The starting design was a 122-residue nanobody directed against the electron transfer flavoprotein beta subunit from Silvanigrellales. All structures and binding effects described here were computed from modelled interfaces, and none was measured.

Target: MKILVLAKHVPDTETVVKISSGGKSIDEADFKYMVNPCDEYAMEEAIRTQEKFKGESIVVSVGPSRAQETIRKALAMGMDRGVWINTEGFSGALDSYSVALAISKVVAEEKPDVIFAGLNTTDEGAGNVGPMVAEFAGIPSLINISKIEWQNEGKSLRGERDVEGGIVEVYEAQLPLLIAPHQNLNDPRFPSLPGIMKAKKKPIAEKKAADLITEKPVVEIRNYKLPPEKAPGKIFKGKPVEEMVTEVVKLLRSEAKVI

Starting nanobody: QVQLVESGGGLVQAGGSLRLSCAASGLTGIEYEAGWFRQAPGKEREFVAAISWSGKTKYADSVKGRFTISRDNSKNTQYLQMNSLKPEDTAVYYCAALPSSGRYYSEDSVYWGQGTQVTVSS

Predicted complex (target, then binder):
């Protein structure tokens, strides 16, 4: 199984990293880390999935040189390799659309069986990168998933989403699939001493954002109208997603509320 | 300020034993994974042993069954009992501490001691 994780490095400029003088100073450094907690749940689930089905795990991060810190964390938790989409010196827009486009090119190269992405609520406009990546890749996405049951030797799964009023929504989907975990899905592991040291030797491939976020000339806009682009791709992503999600089943259970 | 101080290194004959100690200061009230790495001349630093805050241990294959890591959390001190020493165990031994919260998860998250020389003569 090939497993891909989308991880975002969140700037800490607004929450101001403080080094406390007491034994609880590490808790204040956690503020910086907690600004980006959803990525940990994606990383942990990717590692659990790899432990279950074997294969390769890949972490992708978009940003300046600091994005490599996020990648190293995922590698130290147990992931195999990283892809750094380097934005240093990129003069174009780095909005959610452009970031998702860049990631989608890496997805097209890697052809993962499953993608885990953190939900992002930062002010940087990156809140929906995961769903946009799924749209560009022409695969379904399941958002805020609090439970996963793998089926058919990892070719499909049953996902649950907890909603208001103790309701549990149930989804069944075939791979390939993008999943954005809810914080209730798992308890992320801390990297271990040997894991951190092993991560030093794990490869990180650099790709330039300028090579992935390309604006085509007016000619490409005209080609956008042509029928040949109706193959499963960015233009028709909605169709495959709707057809790949076999059904949505709502389960009203008092037992789900107790959990 | 976190500081780790190793002690107990030295020269020993093959088949002998040594006990290394590492005292940590600046980690009061903080849970951390404790561990030992070693570096022989001309080689990369390699993992030896680790122990979680709760006492779960992990060992490199090359030392399993011969080395025992332990800790006393009340003293913020970790120990490495090295038995049945071989000449290939000759290295500088470094203690390490990795706090379990509030950190970047990178190699910069690890606190290191200065190292203590262990020499095993044949």
């Amino acid at each position: 199984m090939k497993i891909l994780v989308l991880a975002k490095h969140v700037p800490d400029t607004e929450t101001v990293v403080k080094i406390s003088s007491g034994g609880k100073s590490i808790d204040e450094a956690d503020f910086k880390y907690m600004v980006n907690p959803c990525d940990e749940y994606a990383m942990e689930e990717a590692i659990r999935t790899q432990e279950k089905f074997k294969g390769e795990s890949i972490v992708v991060s978009v940003g300046p040189s600091r994005a490599q810190e996020t990648i190293r964390k995922a590698l130290a938790m147990g992931m195999d390799r990283g892809v750094w989409i380097n934005t240093e010196g990129f003069s174009g827009a780095l909005d959610s659309y452009s970031v998702a486009l860049a990631i989608s090119k890496v997805v097209a190269e890697e052809k993962p069986d499953v993608i885990f992405a953190g939900l992002n609520t930062t002010d940087e406009g990156a809140g929906n990168v995961g769903p946009m990546v799924a749209e560009f890749a022409g695969i379904p996405s399941l958002i805020n998933i609090s439970k996963i049951e793998w089926q058919n030797e990892g070719k499909s799964l049953r996902g649950e989403r907890d909603v208001e009023g103790g309701i549990v929504e149930v989804y069944e989907a075939q791979l390939p699939l993008l999943i954005a975990p809810h914080q209730n899905l798992n308890d992320p592991r801390f990297p271990s001493l040997p894991g951190i040291m092993k991560a030093k030797k794990k490869p990180i491939a650099e790709k330039k954002a300028a090579d992935l976020i390309t604006e085509k000339p007016v000619v490409e806009i005209r080609n956008y109208k042509l029928p040949p682009e109706k193959a499963p791709g960015k233009i028709f992503k909605g169709k495959p997603v709707e057809e790949m999600v076999t059904e949505v089943v709502k389960l009203l259970r008092s037992e789900a509320k107790v959990i | 300020q976190v500081q780790l101080v190793e002690s107990g290194g030295g020269l020993v004959q093959a088949g002998g034993s040594l006990r290394l100690s590492c005292a940590a200061s600046g980690l009061t009230g903080i849970e951390y994974e404790a561990g030992w790495f070693r570096q022989a001349p001309g080689k990369e630093r390699e993992f030896v042993a680790a122990i979680s805050w709760s006492g779960k241990t992990k060992y490199a294959d090359s030392v399993k069954g011969r080395f025992t890591i332990s800790r006393d959390n009340s003293k913020n001190t970790q120990y490495l009992q090295m038995n049945s020493l071989k000449p290939e165990d000759t290295a500088v031994y470094y203690c390490a501490a990795l706090p379990s919260s509030g950190r970047y998860y990178s190699e910069d998250s690890v606190y290191w001691g200065q190292g203590t020389q262990v020499t095993v003569s044949s």

Residues are numbered sequentially along each chain, without an antibody numbering scheme. The nanobody sat against a short target helix carrying L193, P194, I196 and M197, which it covered with framework residues F37, F47 and W112 and CDR3 residues A96, L98 and V110. In CDR1, E33 hydrogen-bonded to the backbone of target L193. Binder E44 and E107 formed salt bridges with target K201 and K200, respectively, while the middle of CDR3 reached target F190, P191, K73 and K32.

## Step 1: Positions 100, 102 and 106

The CDR3 changes S100N, G102P and S106G were together predicted to give tighter binding than the starting design. Binder G102 had made no lasting contact, whereas P102 formed a backbone hydrogen bond to target K73. Proline restricts the backbone and may have held the loop in a suitable shape, although its effect was not isolated. N100 still lay against target F190, and position 106 still only grazed target I196. This variant became the current lead.

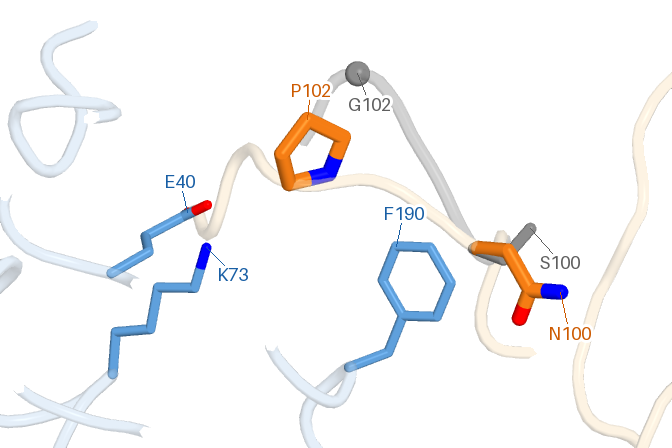
G102P and S100N near target E40, K73 and F190, with old side chains in gray, new ones in orange and target residues in blue. Throughout, dashed lines are the polar contacts of just the one model drawn; only those that persist from model to model count as bonds in the text.

## Step 2: Positions 35, 104 and 107

The combination of G35R in CDR1 with Y104S and E107D in CDR3 was predicted to reduce binding sharply. No reliable pose emerged, so only the old contacts offered clues. Binder G35 had sat at the edge of target L193, where arginine might not fit. Serine removed the Y104 ring from target R72, K73, A76 and I196, and aspartate shortened the side chain that paired with target K200.

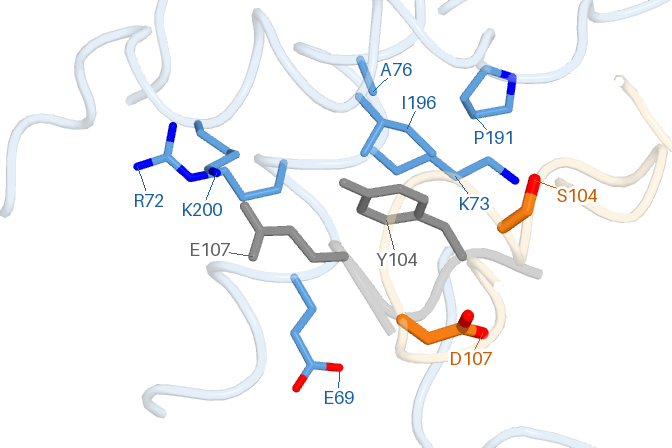
Y104S and E107D near target R72, K73, A76, I196 and K200.

## Step 3: Positions 35 and 104

Scoring placed G35R with Y104I far below the current lead, again without a dependable model of the complex. Keeping binder E107 and a hydrophobic residue at 104 was therefore not enough. Suspicion fell on the shared arginine, a large charged group beside target L193, but both variants had also lost the aromatic ring at 104.

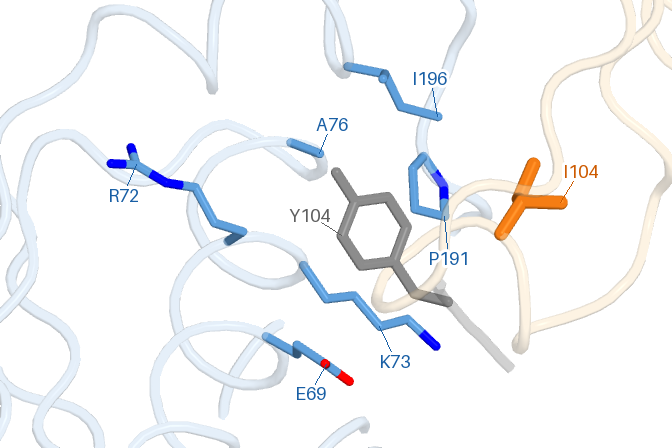
Y104I near target R72, K73, A76 and I196.

## Step 4: Positions 34 and 103

A34K in CDR1 and R103I in CDR3 were together expected to make binding much looser, and the variant could not be placed with confidence. Binder A34 had only brushed target L193, so lysine may have disrupted a spot suited to a small residue. Isoleucine also gave up the charge with which R103, lying along target M34, had paired with target E14.

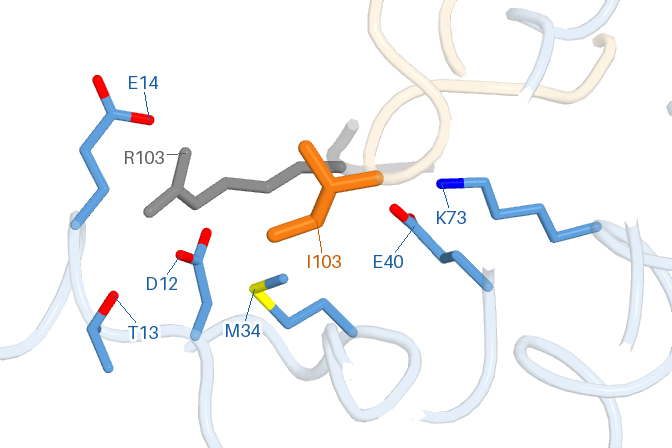
R103I near target E14, M34 and E40.

## Step 5: Positions 96 and 98

For A96G with L98P, both in CDR3, the prediction was a large loss of binding, with no convincing pose. Binder A96 had touched target L193, and L98 had covered target S192, L193 and I196. Both changes removed nonpolar surface from the centre of the interface, and proline may also have distorted the base of the loop.

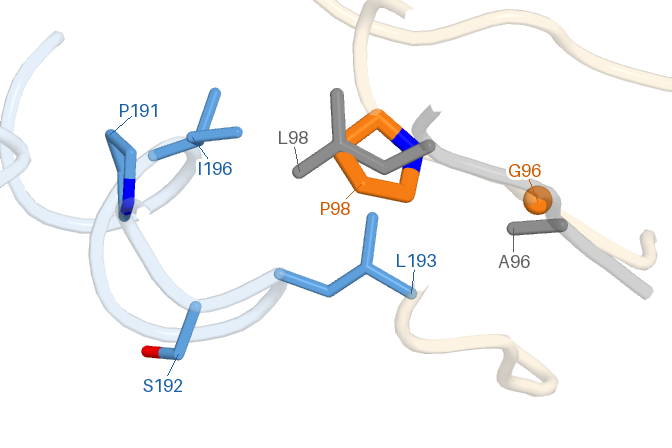
L98P and A96G near target S192, L193 and I196.

## Step 6: Positions 58, 104 and 105

K58T in CDR2, with Y104F and Y105L in CDR3, scored level with the current lead. Binder F104 kept the tyrosine's contacts with target R72, K73, A76 and I196 and added P191, suggesting that the hydroxyl was dispensable. T58 lost only a glancing approach to target S192 and P194, and neither residue at 105 engaged the target steadily. The changes were not retained.

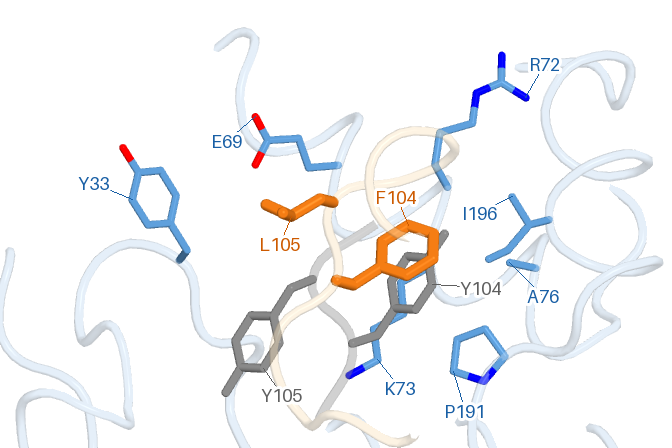
Y104F and Y105L near target R72, K73, A76, P191 and I196.

## Step 7: Positions 100 and 110

With the CDR3 pair N100D and V110I, predicted binding was tighter than in the current lead. Binder V110 had touched target L193 and I196; in a shifted pose, I110 touched L193 and M197, and binder E107 also reached M197. The extra carbon of isoleucine may have filled this hydrophobic surface better. D100 kept the contact with target F190, and its contribution could not be separated. The variant became the current lead.

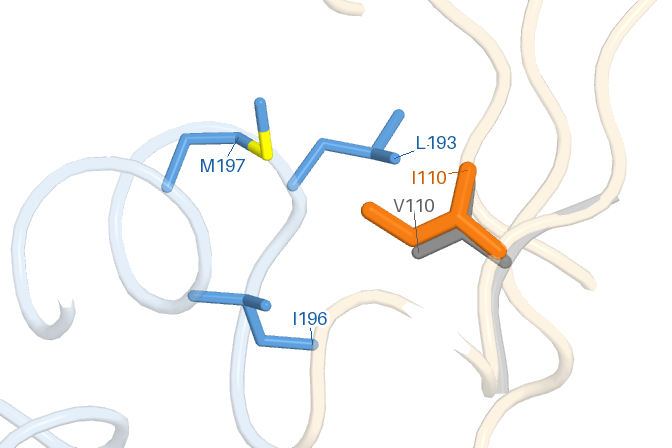
V110I beside target L193, I196 and M197.

## Step 8: Positions 105 and 110

Y105M with I110F, both in CDR3, was expected to reduce binding. Binder Y105 had by now settled against target K73 and P191, and methionine lost those contacts. F110 spanned target L193, I196 and M197, but the pose moved. Although binder Y104 gained target R72, K73 and A76, binder A96, P102 and W112 left target L193, F190 and M197, respectively. The ring at 110 may have been too bulky for its neighbours.

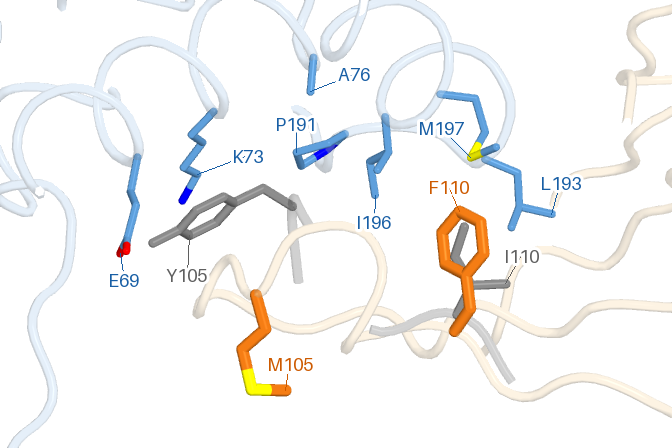
I110F and Y105M near target K73, P191, L193, I196 and M197.

## Step 9: Positions 33, 100 and 108

E33L in CDR1, with D100E and D108K in CDR3, scored far below the current lead and yielded no trustworthy pose. Binder E33 had lain against target S192 and L193 and hydrogen-bonded to the L193 backbone, which a leucine side chain cannot do. The other changes lengthened the residue beside target F190 and put a positive charge near target K18, so the cause remained uncertain.

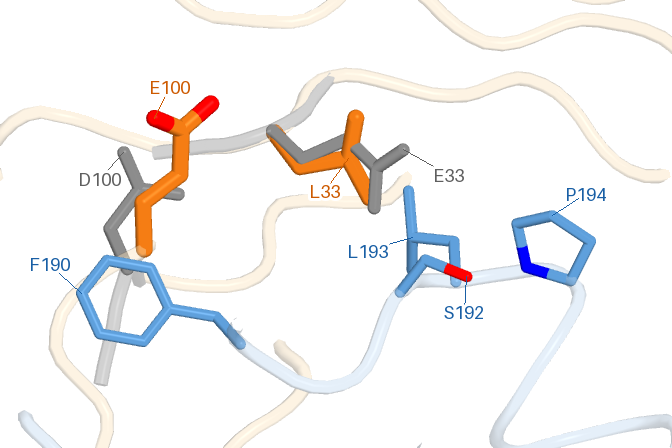
E33L and D100E near target F190, S192 and L193.

## Step 10: Positions 102 and 108

With P102Y and D108Y in CDR3, modelled binding was looser than in the current lead. Binder P102 had contacted target F190 and made the backbone hydrogen bond to K73; tyrosine merely skimmed F190 and lost the bond. Y108 gave up a faint contact with target K18. As the pose shifted, binder R103 reached F190, but L98, Y105 and E107 parted from target S192, P191 and M197, respectively. This was consistent with proline organizing the loop.

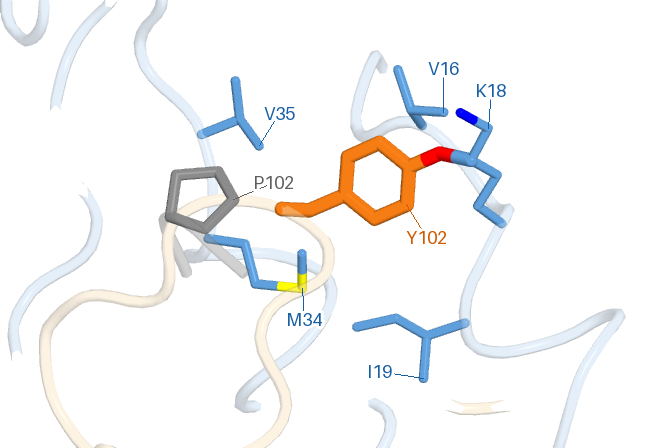
P102Y with target V16, K18, I19, M34 and V35.

## Step 11: Positions 35 and 105

G35T in CDR1 and Y105R in CDR3 were together predicted to weaken binding greatly. Binder T35 met target L193 more fully than glycine had, but E33 and A96 lost their packing against it, as though displaced. R105 left target K73 and P191 and only grazed D27. Binder Y104 moved onto target K73, A76 and P191, while the P102 hydrogen bond disappeared.

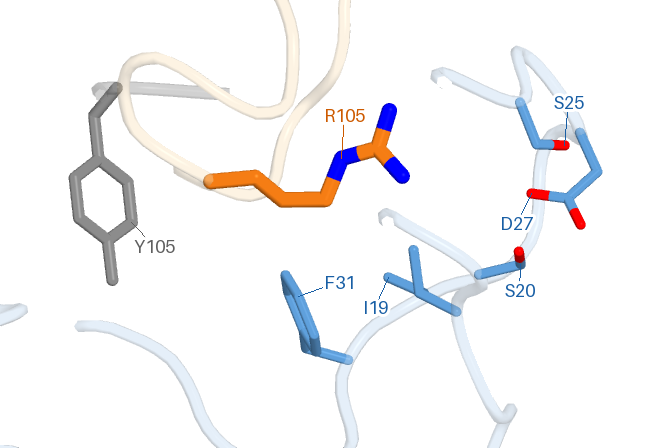
Y105R with target I19, S20, S25, D27 and F31.

## Step 12: Positions 33 and 101

Scoring put E33S in CDR1 with S101Y in CDR3 far beneath the current lead. Binder S33, perhaps too short, hardly reached target L193 and lost the hydrogen bond. Y101 met target I26, whereas serine had lightly touched F190 and P191. In the altered pose, binder P102 lost target K73 and F190, and L98 lost S192. Binder Y105 gained target F190 and binder K58 gained P194, but that lysine also approached the like charge of target K198.

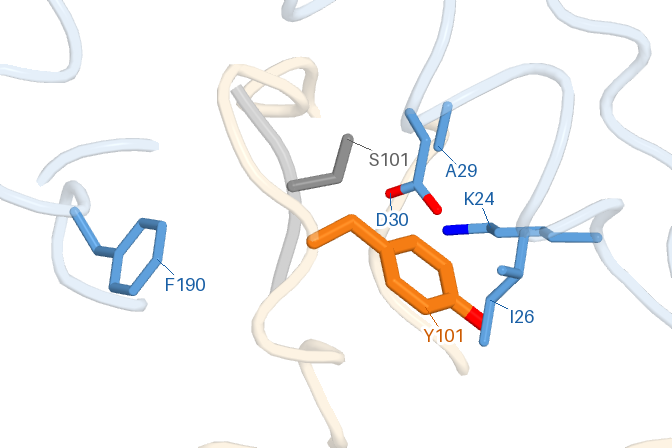
S101Y near target K24, I26, A29, D30 and F190.

## Step 13: Positions 100, 105 and 108

In predicted binding, the CDR3 set D100E, Y105N and D108E was hard to distinguish from the current lead. Binder E100 stayed against target F190, N105 lost K73 and P191, and E108 made no regular contact. The pose moved, taking binder I110 off target M197. In possible compensation, binder K58 hydrogen-bonded to target S192, R103 paired with D12, and Y104 met K73. The set was not kept, but its tolerance of D100E pointed toward E33L or D108K as the trouble in step 9.

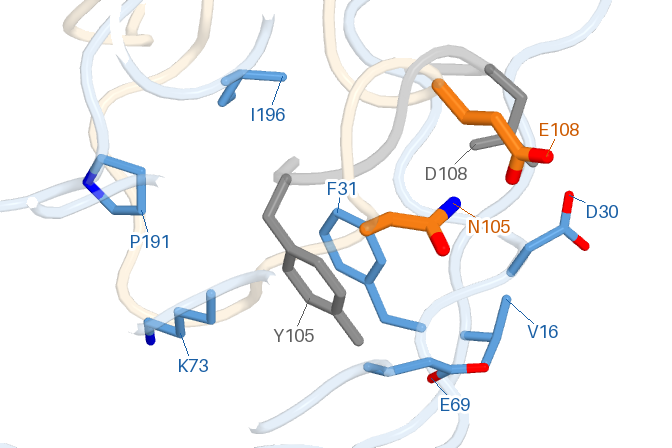
Y105N and D108E near target E69, K73, P191 and I196.

## Step 14: Positions 104 and 105

Y104F with Y105S in CDR3 was predicted to leave binding about the same. Binder S105 gave up target K73 and P191, and P102 slipped off F190. However, position 104 swung from target V17 and I19 to R72, K73, A76, P191 and I196. A ring from either position could apparently cover the surface around K73. The current lead stayed.

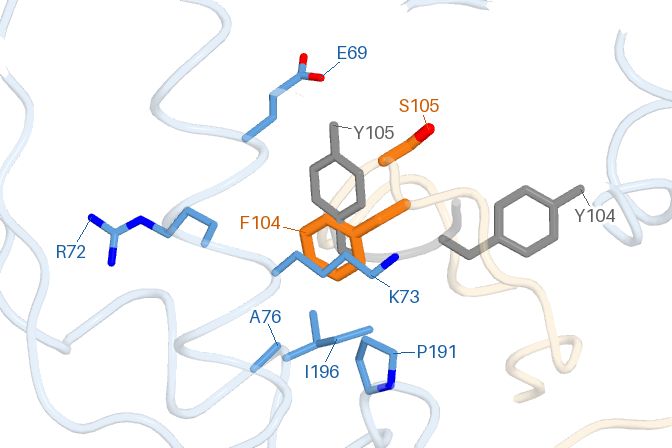
Y104F and Y105S near target R72, K73, A76, P191 and I196.

## Step 15: Positions 58, 99 and 109

K58L in CDR2, with P99W and S109Y in CDR3, scored far lower than the current lead, and its placement was unresolved. Binder K58 had only brushed target P194, and S109 had no stable contact. P99 had rested against target I26, so exchanging it for bulky tryptophan may have reshaped the loop, though no variant tested this alone.

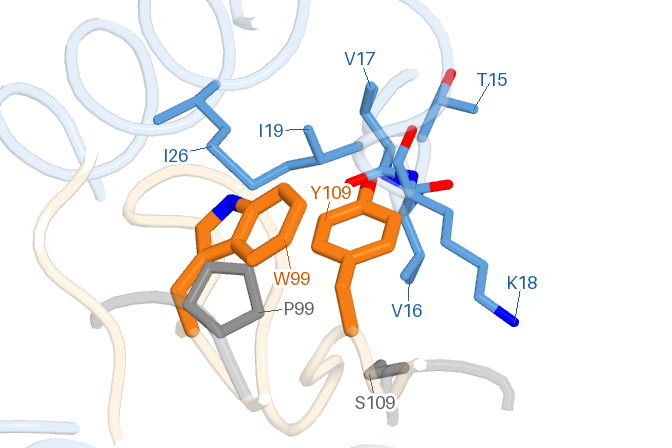
P99W and S109Y near target V17, K18, I19 and I26.

## Step 16: Positions 33 and 109

E33M in CDR1 with S109R in CDR3 was expected to loosen binding severely, and no credible pose was found. Methionine approaches glutamate in length but lacks its carboxylate, suggesting that reach alone could not satisfy the backbone of target L193. An effect of the large arginine at binder position 109 could not be excluded.

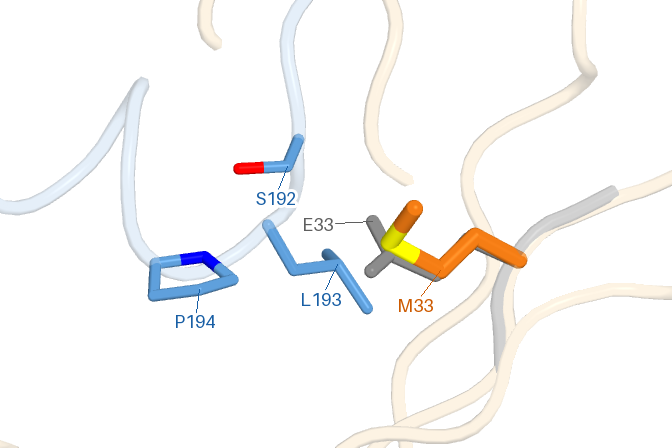
E33M beside target S192, L193 and P194.

## Step 17: Positions 103 and 109

The CDR3 changes R103E and S109N were predicted to enhance binding. In the current lead, binder R103 had only skimmed target V17 and K32; after a shift in pose, E103 lay against target M34. It also came near the like charge of target E40, while N109, like serine, had no persistent contact. The contacts therefore explained the gain only partly. Both changes were kept.

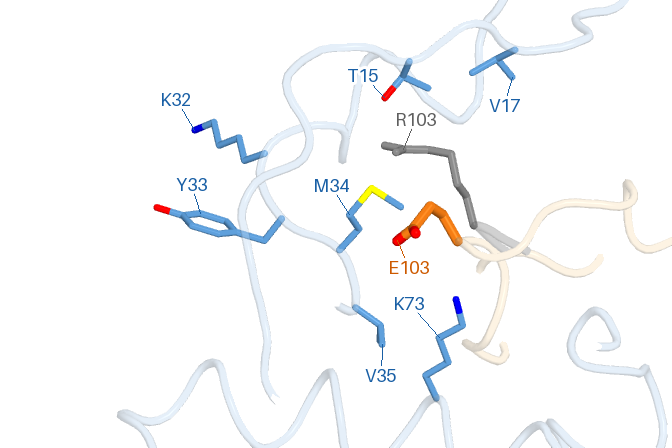
R103E near target V17, K32, M34 and K73.

## The resulting design

The best design came from step 17 and was predicted to bind far better than the start, with a confidently modelled interface. It carried S100D, G102P, R103E, S106G, S109N and V110I, all in CDR3.

Final nanobody: QVQLVESGGGLVQAGGSLRLSCAASGLTGIEYEAGWFRQAPGKEREFVAAISWSGKTKYADSVKGRFTISRDNSKNTQYLQMNSLKPEDTAVYYCAALPDSPEYYGEDNIYWGQGTQVTVSS

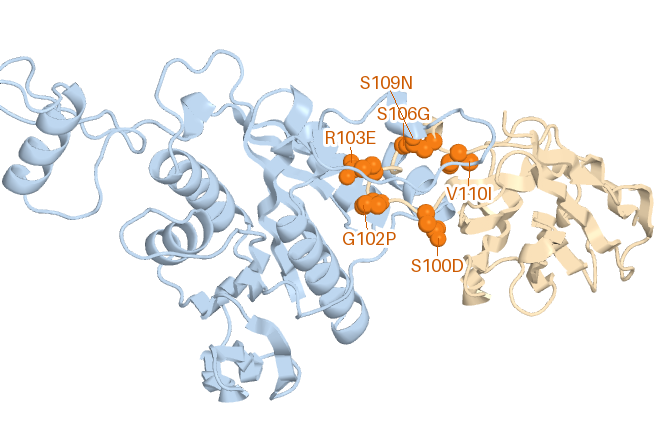
The whole final complex, with the target in pale blue, the binder in pale orange and side chains that differ from the start as orange spheres.

The changes were always made in groups, so lessons about single positions remain inferences. The predictions favored a close hydrophobic fit over target L193, P194, I196 and M197, supplied by binder F37, F47, A96, L98, I110 and W112, with isoleucine preferred to phenylalanine at 110. Around this core, they favored glutamate at binder position 33 for the backbone of target L193, and the favored designs all kept E44 and E107 opposite target K201 and K200.

Further along CDR3, the predictions favored proline at 102, an acidic residue at 100 beside target F190, and an aromatic ring at 104 or 105 against target K73 and P191. Glutamate at 103 and asparagine at 109 were favored as a pair. The changes to avoid, on these predictions, were enlarging binder A34 or G35, replacing E33, stripping nonpolar surface from 96 and 98, and putting bulky residues at 99, 101, 102 or 109.